# A nanobody interface on the peptide chaperone PqqD

A helical leucine, with other leucines on one side and a run of aspartates on the other, marks the middle of this site on PqqD, the bacterial peptide chaperone of pyrroloquinoline quinone biosynthesis. The binder is a 121-residue nanobody (VHH). All structures and binding outcomes here come from computation, and none has been measured.

Target sequence: MPSIGEIRSPGASTDRMMSDLHLPRLGRGVRLKYDPVRQTQMLLRPEGALALNSSATVVLELCDGKRTVQEIIAELEAKYESTDIADDIRDLLASLAELGVVVYADR

Starting nanobody: QVQLVESGGGSVQAGGSLRLSCAASGVTGRLKRMGWFRQAPGKQREFVAAILVFFEFIYYADSVKGRFTITRDNAKNTMYLQMDSLKPEDTAVYYCNARVRTEGGSLGDYWGQGTQVTVSS

Predicted starting complex, target first:
């Protein structure tokens, strides 16, 4: 069965804390482009294009190689006025990394 | 205790359509992901489609992209898989999967019993 790997939680080990310090960015050949014909954001990859909903687009716009996962979590928790979405953000980033959409740069 | 019940399977000729449903009950925590997997005889179970619930992020296996559409009715905790342009290669038992963070903080995967889809040429 496929899995997205271990889910992070508050109070996690030093290894999970170091993962929050990673700098996610779009993978090689991956970029976002609005498609005015379909009226949707498209994730463009060498393997093809994926349509994105607005929520996933927001996360991907923050994956600039300059924000840590921790900083992305903080920005989105402020935007959504919620402290309970950190694991959802980590799960999305893990799924995107498994798809090759997101890669991590060292700090 | 999370329970998943699939329905909508059956037999169809190649090129036809089927719509699978998965009703989730007993979800007392936060539903993180819902998805579909399938297993043909003698093969390993393979990913078909999934929704990450909070971000509404939907993704598909390459083999079904453009033919299958996953949707979810949040009000009913029910997920659907619309399967169009079916091929004999799509013959399999289709399983619903849900990943739930319980009120106790544990993350669990739950599976339905499966529904048979048979596509004849």
């Amino acid at each position: 069965m496929p899995s997205i790997g271990e889910i992070r939680s508050p109070g996690a080990s030093t290894d999970r804390m170091m993962s929050d310090l990673h700098l996610p960015r779009l993978g090689r050949g991956v970029r976002l482009k609005y498609d005015p014909v379909r009226q949707t954001q498209m994730l463009l990859r060498p393997e093809g294009a994926l349509a994105l909903n607005s929520s996933a687009t927001v996360v991907l716009e923050l994956c600039d190689g300059k924000r840590t996962v921790q900083e992305i979590i903080a920005e989105l928790e402020a935007k959504y006025e919620s402290t309970d979405i950190a694991d959802d953000i980590r799960d999305l980033l893990a799924s995107l990394a498994e798809l090759g959409v997101v890669v991590y740069a060292d700090r | 205790q999370v329970q998943l019940v699939e329905s909508g399977g059956g037999s169809v000729q190649a090129g036809g359509s089927l719509r699978l449903s998965c009703a989730a009950s007993g979800v007392t925590g936060r539903l993180k992901r819902m998805g579909w997997f399938r297993q043909a005889p003698g093969k390993q179970r393979e990913f078909v489609a999934a929704i990450l619930v909070f971000f509404e992020f939907i993704y598909y296996a390459d083999s079904v992209k453009g033919r299958f559409t996953i949707t979810r009715d949040n009000a009913k905790n029910t997920m659907y898989l619309q399967m169009d342009s079916l091929k004999p290669e799509d013959t399999a038992v289709y399983y619903c999967n849900a990943r739930v963070r319980t009120e106790g903080g544990s993350l669990g995967d739950y599976w339905g019993q499966g529904t048979q889809v048979t596509v004849s040429s």

Numbering is sequential along each chain and follows no antibody scheme. Replacements are always in the binder, and each round is built on and compared with the best design so far.

The central leucine is target Leu92. At the start, the binder's CDR2 covers it with Leu52, Phe55 and Phe57, while binder Phe54 rests against target Ile85 and Asp88. Binder Lys32 in CDR1 and Arg101 in CDR3 form salt bridges with target Asp88 and Asp87, respectively.

## The aspartate patch and the leucine cluster

Round 1 combines p.Lys32Glu + p.Phe57His, and predicted affinity falls steeply. No reliable pose emerges, so the new contacts cannot be described. The pair puts a negative charge where lysine pairs with target Asp88, and a polar ring where phenylalanine lies against target Leu52, Ala56, Leu92, Leu96 and Leu99. Either could be costly, and this round cannot separate them. The starting design is kept.

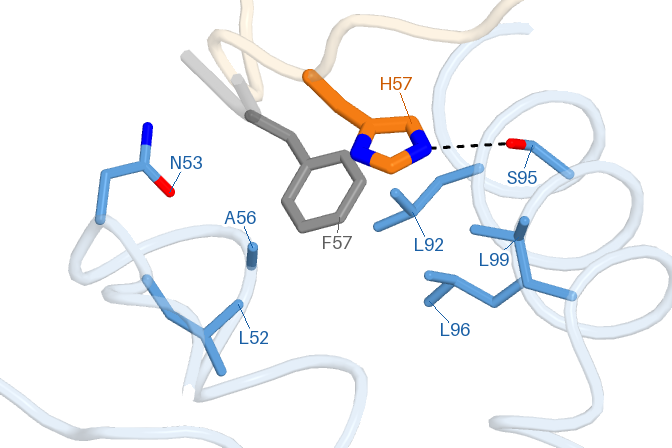
The p.Phe57His replacement near target Leu52, Leu92, Leu96 and Leu99, with the old side chain in gray, the new one in orange and target residues in blue. The close-ups each come from a single predicted structure, whose polar contacts are dashed; only those that persist from model to model count as bonds in the text.

Round 2 makes p.Leu107Asn in CDR3, which is predicted to be beneficial. The leucine has no consistent contact with the target, and the asparagine only grazes target Asp87. An amide may suit this acidic edge better than a hydrocarbon, though so faint a contact explains little. The replacement is carried forward.

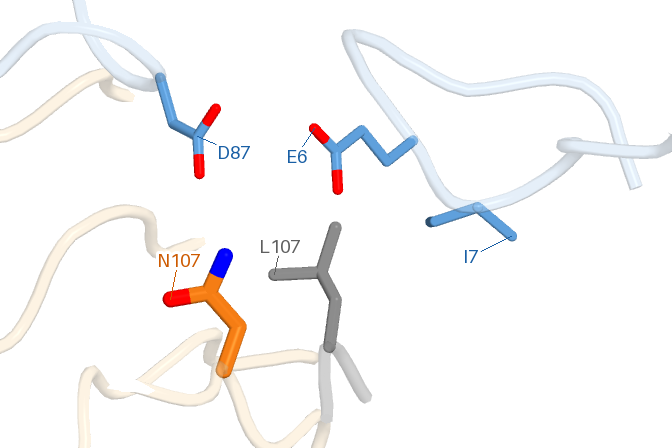
The p.Leu107Asn replacement with target Glu6, Ile7 and Asp87.

In round 3, p.Lys32Arg, the modelled interface improves. The lysine, by now paired with target Asp87, gives way to an arginine that lies against Asp87, hydrogen-bonds to its backbone and forms a salt bridge with target Asp91 as the pose shifts. The broad guanidinium group probably bridges neighbouring acceptors more readily than a single ammonium group can. Arg32 joins the best design so far.

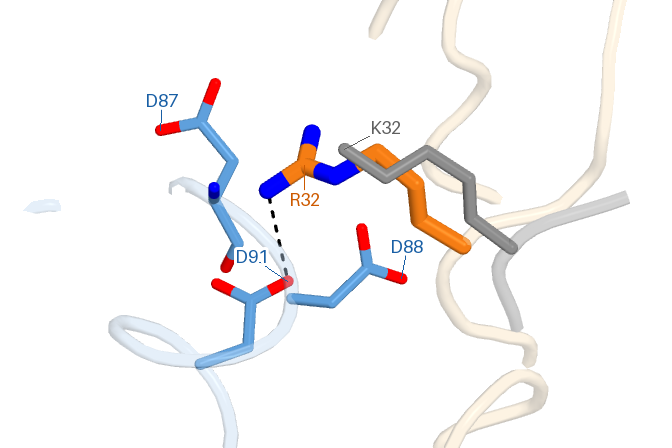
The p.Lys32Arg replacement beside target Asp87, Asp88 and Asp91.

Round 4 introduces p.Val100Ile in CDR3, and predicted binding is unchanged. Neither side chain engages the target steadily, so the extra carbon has no evident partner. The binder moves, losing the packing of its Phe55 on target Ala56 and of its Arg101 on target Asp84, without a net effect. Valine stays.

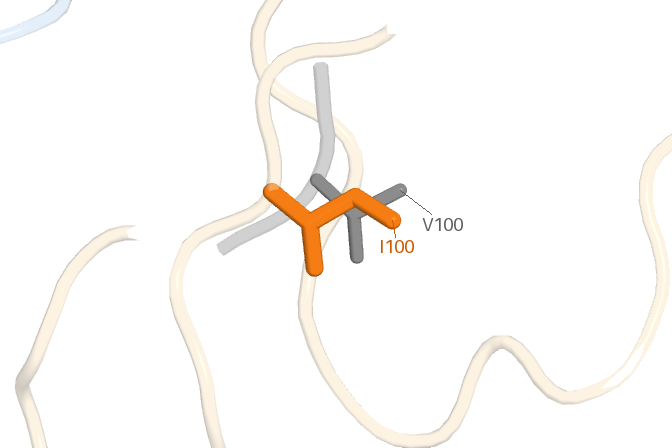
The p.Val100Ile replacement, with no target residue close enough to draw.

With p.Phe54Ala + p.Phe57Leu, round 5 is predicted to bind far worse. Binder Ala54 keeps contact with target Asp88 and makes a backbone hydrogen bond to target Asn53, but no longer reaches target Ile85. Phe57 spans target Leu50, Leu52, Leu92, Leu96 and Leu99, whereas its leucine substitute retains only Leu96. In the altered pose, a new hydrogen bond from binder Tyr59 to target Ser95 appears insufficient to offset the lost nonpolar packing. The cost cannot be divided between the two replacements, and neither is kept.

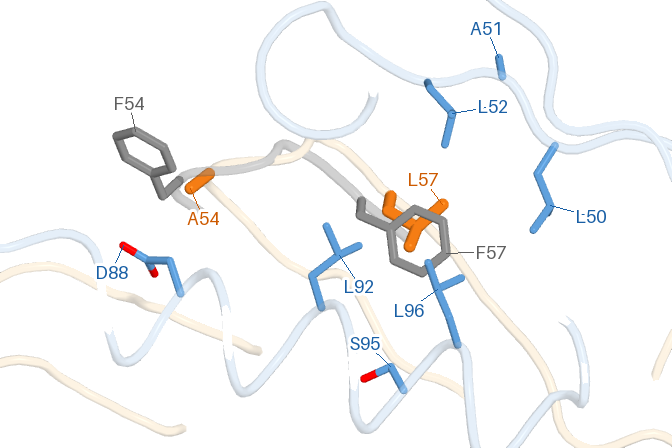
The p.Phe54Ala and p.Phe57Leu replacements with target Leu50, Leu52, Asp88, Leu92 and Leu96.

## CDR3 and the face of the central helix

Round 6, p.Gly108Arg, is predicted to be neutral. Like the glycine, this CDR3 arginine finds no lasting partner, which suggests that added positive charge needs to reach the aspartates to count. As the pose adjusts, binder Arg32 gains a salt bridge with target Asp88 and binder Phe54 meets target Tyr80, while binder Phe55 leaves target Ala56. Glycine is retained.

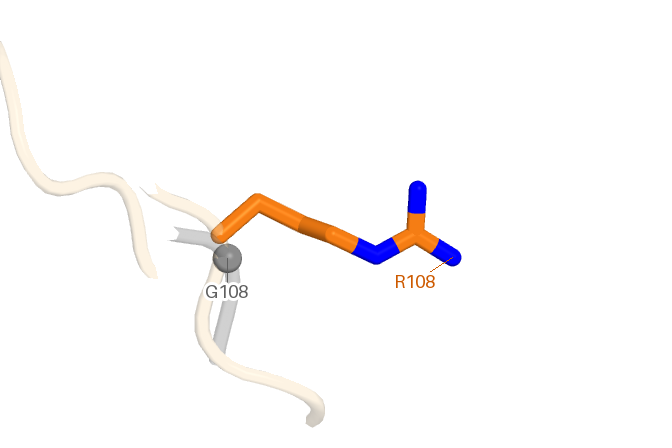
The p.Gly108Arg replacement, with no target residue within drawing range.

Round 7 places p.Leu52Tyr in CDR2, and predicted binding is reduced. The tyrosine preserves the leucine's packing on target Asp91 and Leu92 and adds a hydrogen bond to target Ser95. However, the pose shifts. Despite some new contacts elsewhere, binder Phe54, Phe55 and Phe57 lose target Asp88, Ala56 and Leu99, respectively. The larger ring may gain its own contacts by unseating its neighbours, and the binder keeps Leu52.

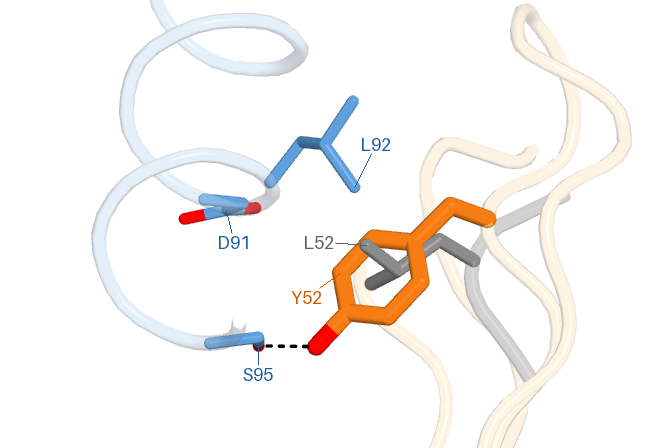
The p.Leu52Tyr replacement against target Asp91, Leu92 and Ser95.

For round 8, p.Phe54Leu + p.Glu103Pro, predicted affinity holds about level. Binder Leu54 loses target Ile85, still packs on target Asp88 and forms a backbone hydrogen bond to target Asn53. Position 103 in CDR3 has no stable contact before or after. Binder Arg32 also gains a salt bridge with target Asp88, and binder Tyr59 a hydrogen bond to target Ser95. A ring at position 54 thus seems dispensable, at least in this combination. The pair is not adopted.

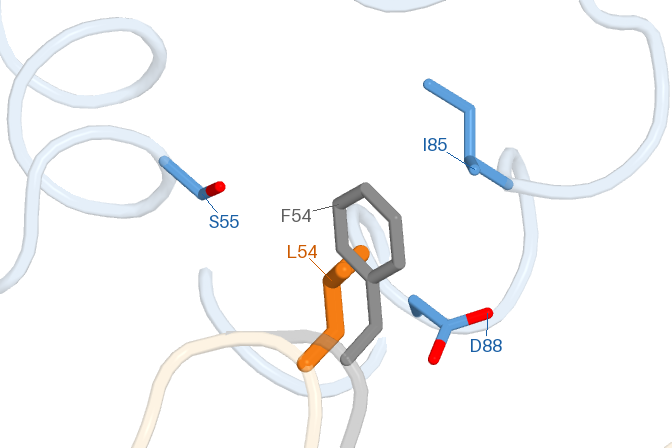
The p.Phe54Leu replacement near target Ser55, Ile85 and Asp88.

## Charged residues and their surroundings

Round 9 reverses a charge with p.Arg32Glu, which is predicted to be strongly deleterious. The arginine's hydrogen bond to the backbone of target Asp87 and its salt bridge with target Asp91 disappear. The pose changes, and the glutamate sits close to the like charges of target Asp87, Asp88 and Asp91. Repulsion in place of attraction is the likely cause, and may also contribute to the outcome of round 1. Arg32 remains.

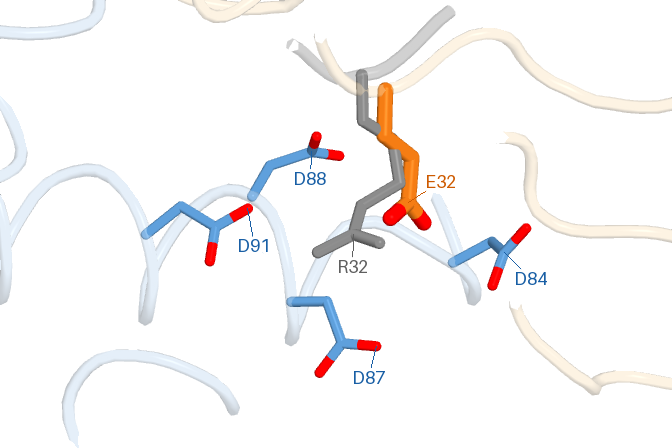
The p.Arg32Glu replacement facing target Asp84, Asp87, Asp88 and Asp91.

Round 10 removes a charge with p.Arg101Asn, leaving predicted binding essentially unchanged. The arginine lies against target Asp84 and forms salt bridges with it and with Asp87, while the asparagine offers only a hydrogen bond to Asp87. Binder Asn107 loses its own hydrogen bond to that aspartate as the pose moves. These salt bridges appear to add little, perhaps because water competes well for them. The replacement is set aside.

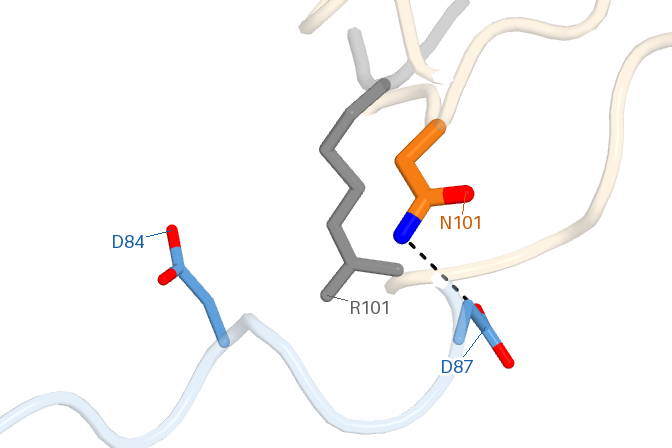
The p.Arg101Asn replacement with target Asp84 and Asp87.

The p.Arg101Lys replacement of round 11 is predicted to be neutral. In a shifted pose, lysine keeps the packing and salt bridge with target Asp84 but lets go of target Asp87. The models distinguish lysine from arginine at binder position 32, yet show no such preference here. Arg101 is kept.

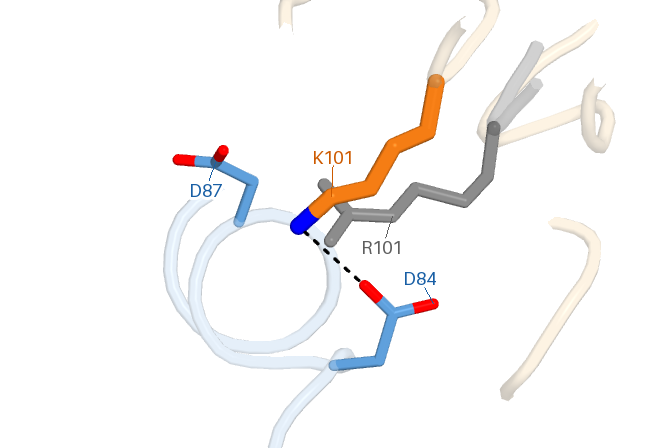
The p.Arg101Lys replacement beside target Asp84 and Asp87.

Round 12 pairs p.Glu103Pro + p.Gly104Ser, and the modelled interface neither improves nor deteriorates. Neither CDR3 position holds a contact with the target in either design. Both replacements would tend to restrict the backbone, and the pose does move, but any stiffening brings no predicted advantage. Neither is carried forward.

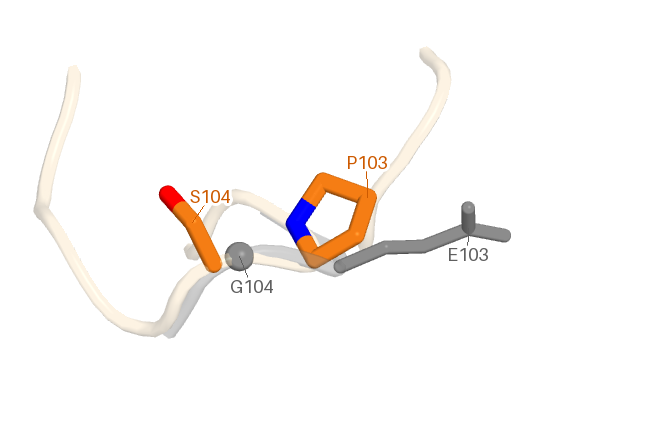
The p.Glu103Pro and p.Gly104Ser replacements, with no target residue near enough to show.

Round 13 tests p.Arg99Tyr in CDR3, and predicted affinity falls. The arginine forms a salt bridge with target Asp91, whereas the tyrosine makes no sustained contact. As the binder resettles, its Arg101 stops packing on target Asp84 and its Asn107 loses the hydrogen bond to target Asp87. New contacts from binder Arg32 to target Asp87 and from framework Phe37 to target Ile7 do not compensate. Losing a charged partner for Asp91 plausibly contributes, and Arg99 stays.

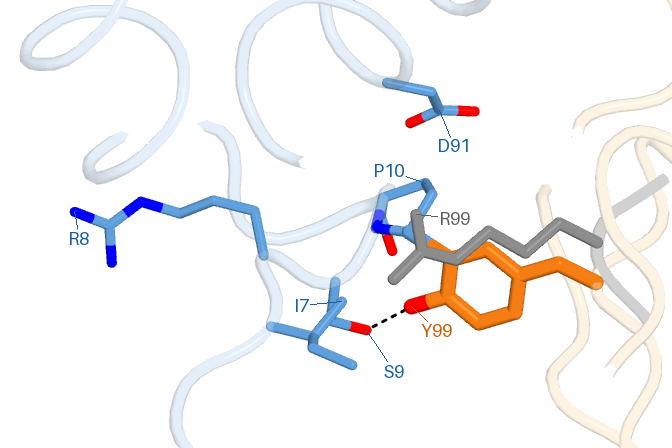
The p.Arg99Tyr replacement near target Ile7, Pro10 and Asp91.

## The nonpolar surface and its borders

Round 14 makes p.Phe57Asn, and the modelled interface deteriorates sharply. The packing against target Leu50, Leu52, Leu92, Leu96 and Leu99 is exchanged for a hydrogen bond to target Asn53. The pose shifts and binder Phe54 reaches target Tyr80. A small polar amide probably cannot replace the burial of a broad hydrophobic surface, so Phe57 is retained.

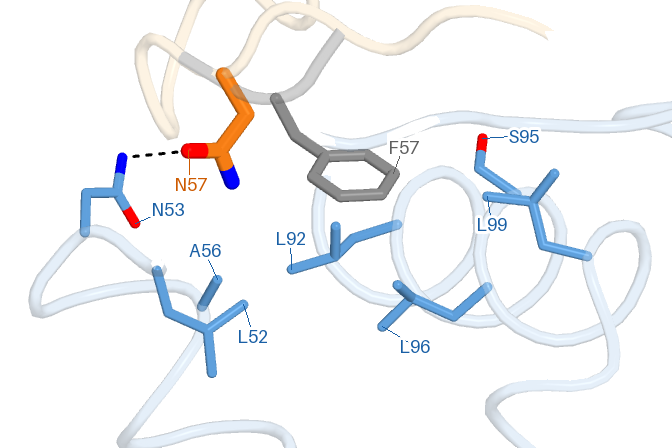
The p.Phe57Asn replacement among target Leu52, Asn53, Leu92, Leu96 and Leu99.

Round 15 combines p.Arg33Ile + p.Ile58Pro, and the design is predicted to bind better. In CDR1, an arginine with no regular partner becomes an isoleucine that packs on Pro10 in the target's N-terminal loop. Position 58 in CDR2 makes no steady contact as either residue. In the new pose, binder Phe54 reaches target Tyr80 and binder Phe55 reaches target Leu76, while binder Arg32 trades packing on target Asp87 for a salt bridge with Asp88. The new nonpolar contact could help, as could a proline that reshapes CDR2, but neither is tested alone. Both enter the best design so far.

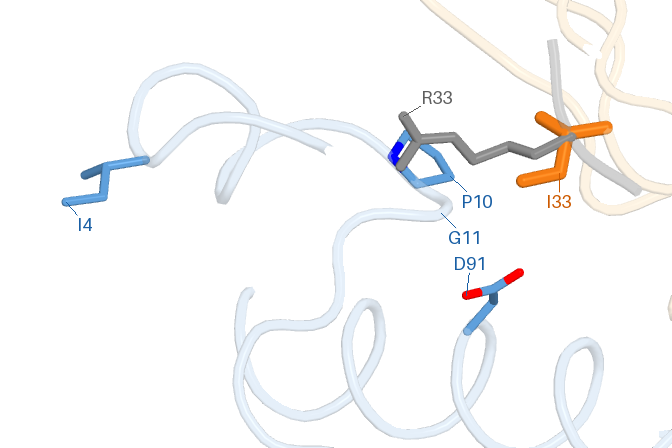
The p.Arg33Ile replacement with target Ile4, Pro10, Gly11 and Asp91.

Round 16 adds a hydroxyl through p.Phe55Tyr, which is predicted to be deleterious. The tyrosine keeps the backbone hydrogen bond to target Asn53 and the packing on target Ser55, Ala56, Val59, Asp88 and Leu92, but loses Leu76 and Ile89. Neighbouring binder Phe54 comes away from target Tyr80, Ile85 and Asp88, although binder Arg32 and Ile33 gain contacts elsewhere. This largely nonpolar pocket seems to lack room or a partner for the hydroxyl. The binder keeps Phe55.

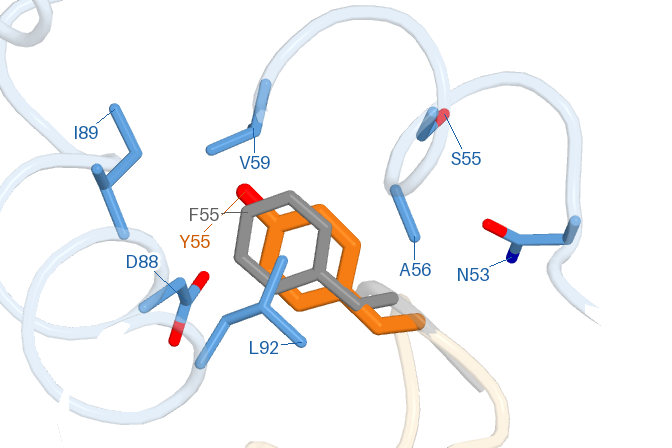
The p.Phe55Tyr replacement with target Asn53, Ala56, Val59, Ile89 and Leu92.

In round 17, p.Phe57Leu is made alone, and predicted binding is reduced. The leucine merely brushes target Leu92 and Leu96, leaving the rest of the leucine cluster uncovered. Binder Phe55 also loses target Leu76, and binder Arg99 loses a hydrogen bond to the backbone of target Pro10. Hydrophobicity without the ring's breadth appears insufficient, and the replacement is dropped.

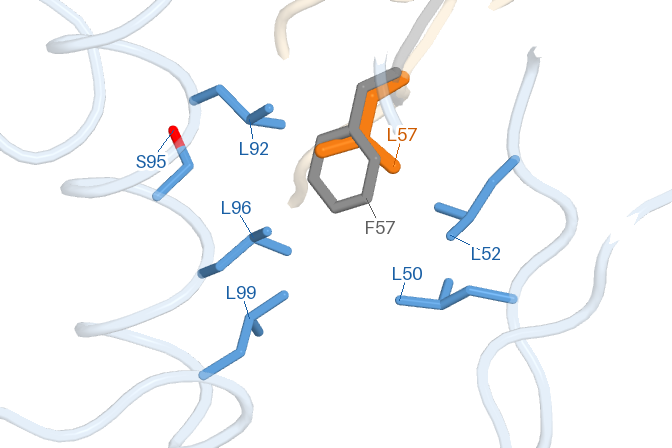
The p.Phe57Leu replacement facing target Leu50, Leu52, Leu92, Leu96 and Leu99.

Round 18, p.Arg101Gln, leaves predicted affinity much as it is. The salt bridges with target Asp84 and Asp87 give way to a glancing contact with Asp84. With the pose shifted, binder Arg32 gains contacts with target Asp87 and binder Ile33 with target Ile4, while binder Tyr59 loses target Glu98 and Leu99 and binder Arg99 loses target Pro10. Position 101 again appears tolerant of polar side chains, charged or not. Arginine stays.

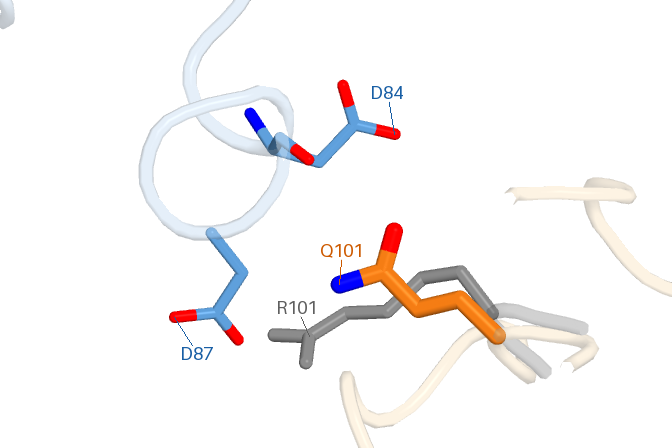
The p.Arg101Gln replacement near target Asp84 and Asp87.

Round 19 introduces p.Phe57Val, and the design is predicted to bind worse. Of the target's leucine cluster, the short branched side chain reaches only Leu92. Binder Pro58 picks up target Leu50 and binder Arg32 gains contacts with target Asp87, but binder Phe54, Phe55 and Tyr59 lose target Asp88, Leu76 and Ser95, respectively. Valine, like leucine, is probably too small to cover this surface, and it is not kept.

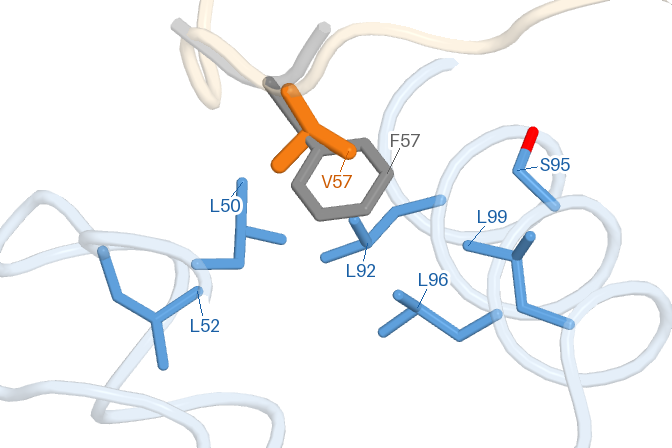
The p.Phe57Val replacement with target Leu50, Leu52, Leu92, Leu96 and Leu99.

## The resulting complex

The best design overall comes from round 15 and carries p.Lys32Arg + p.Arg33Ile + p.Ile58Pro + p.Leu107Asn. It is predicted to bind far better than the starting nanobody, and its interface is modelled with confidence.

Final nanobody: QVQLVESGGGSVQAGGSLRLSCAASGVTGRLRIMGWFRQAPGKQREFVAAILVFFEFPYYADSVKGRFTITRDNAKNTMYLQMDSLKPEDTAVYYCNARVRTEGGSNGDYWGQGTQVTVSS

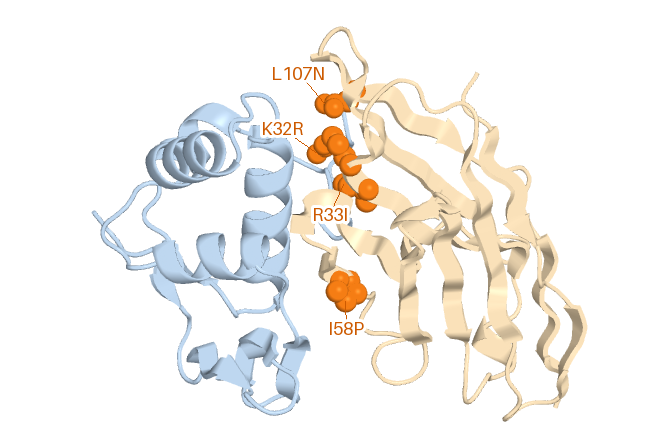
The whole final complex, with the target in pale blue, the binder in pale orange and side chains that differ from the start as orange spheres.

## What the target wants from a binder

The predictions favor two phenylalanines in CDR2. Binder Phe57 covers the target's leucine cluster, and smaller or polar substitutes reduce predicted binding, most severely the polar asparagine among those tested alone. Binder Phe55 fills the pocket lined by target Val59, Leu76, Ile89 and Leu92, where even an added hydroxyl is disfavored. Beside them, leucine is preferred to the bulkier tyrosine at binder position 52, while position 54 appears able to accept leucine.

Opposite target Asp87, Asp88 and Asp91, the models favor a positive charge at binder position 32, with arginine ahead of lysine and glutamate to be avoided. Arginine is also preferred to tyrosine at binder position 99. Not every salt bridge matters equally, since binder position 101 accepts lysine, asparagine or glutamine with little predicted change.

At the margins, the predictions favor binder Ile33 against target Pro10, supported only in combination with binder Pro58, and binder Asn107 over leucine for reasons the contacts leave unclear. The replacements tried at binder positions 100, 103, 104 and 108, which make no steady contact with the target, bring no predicted gain.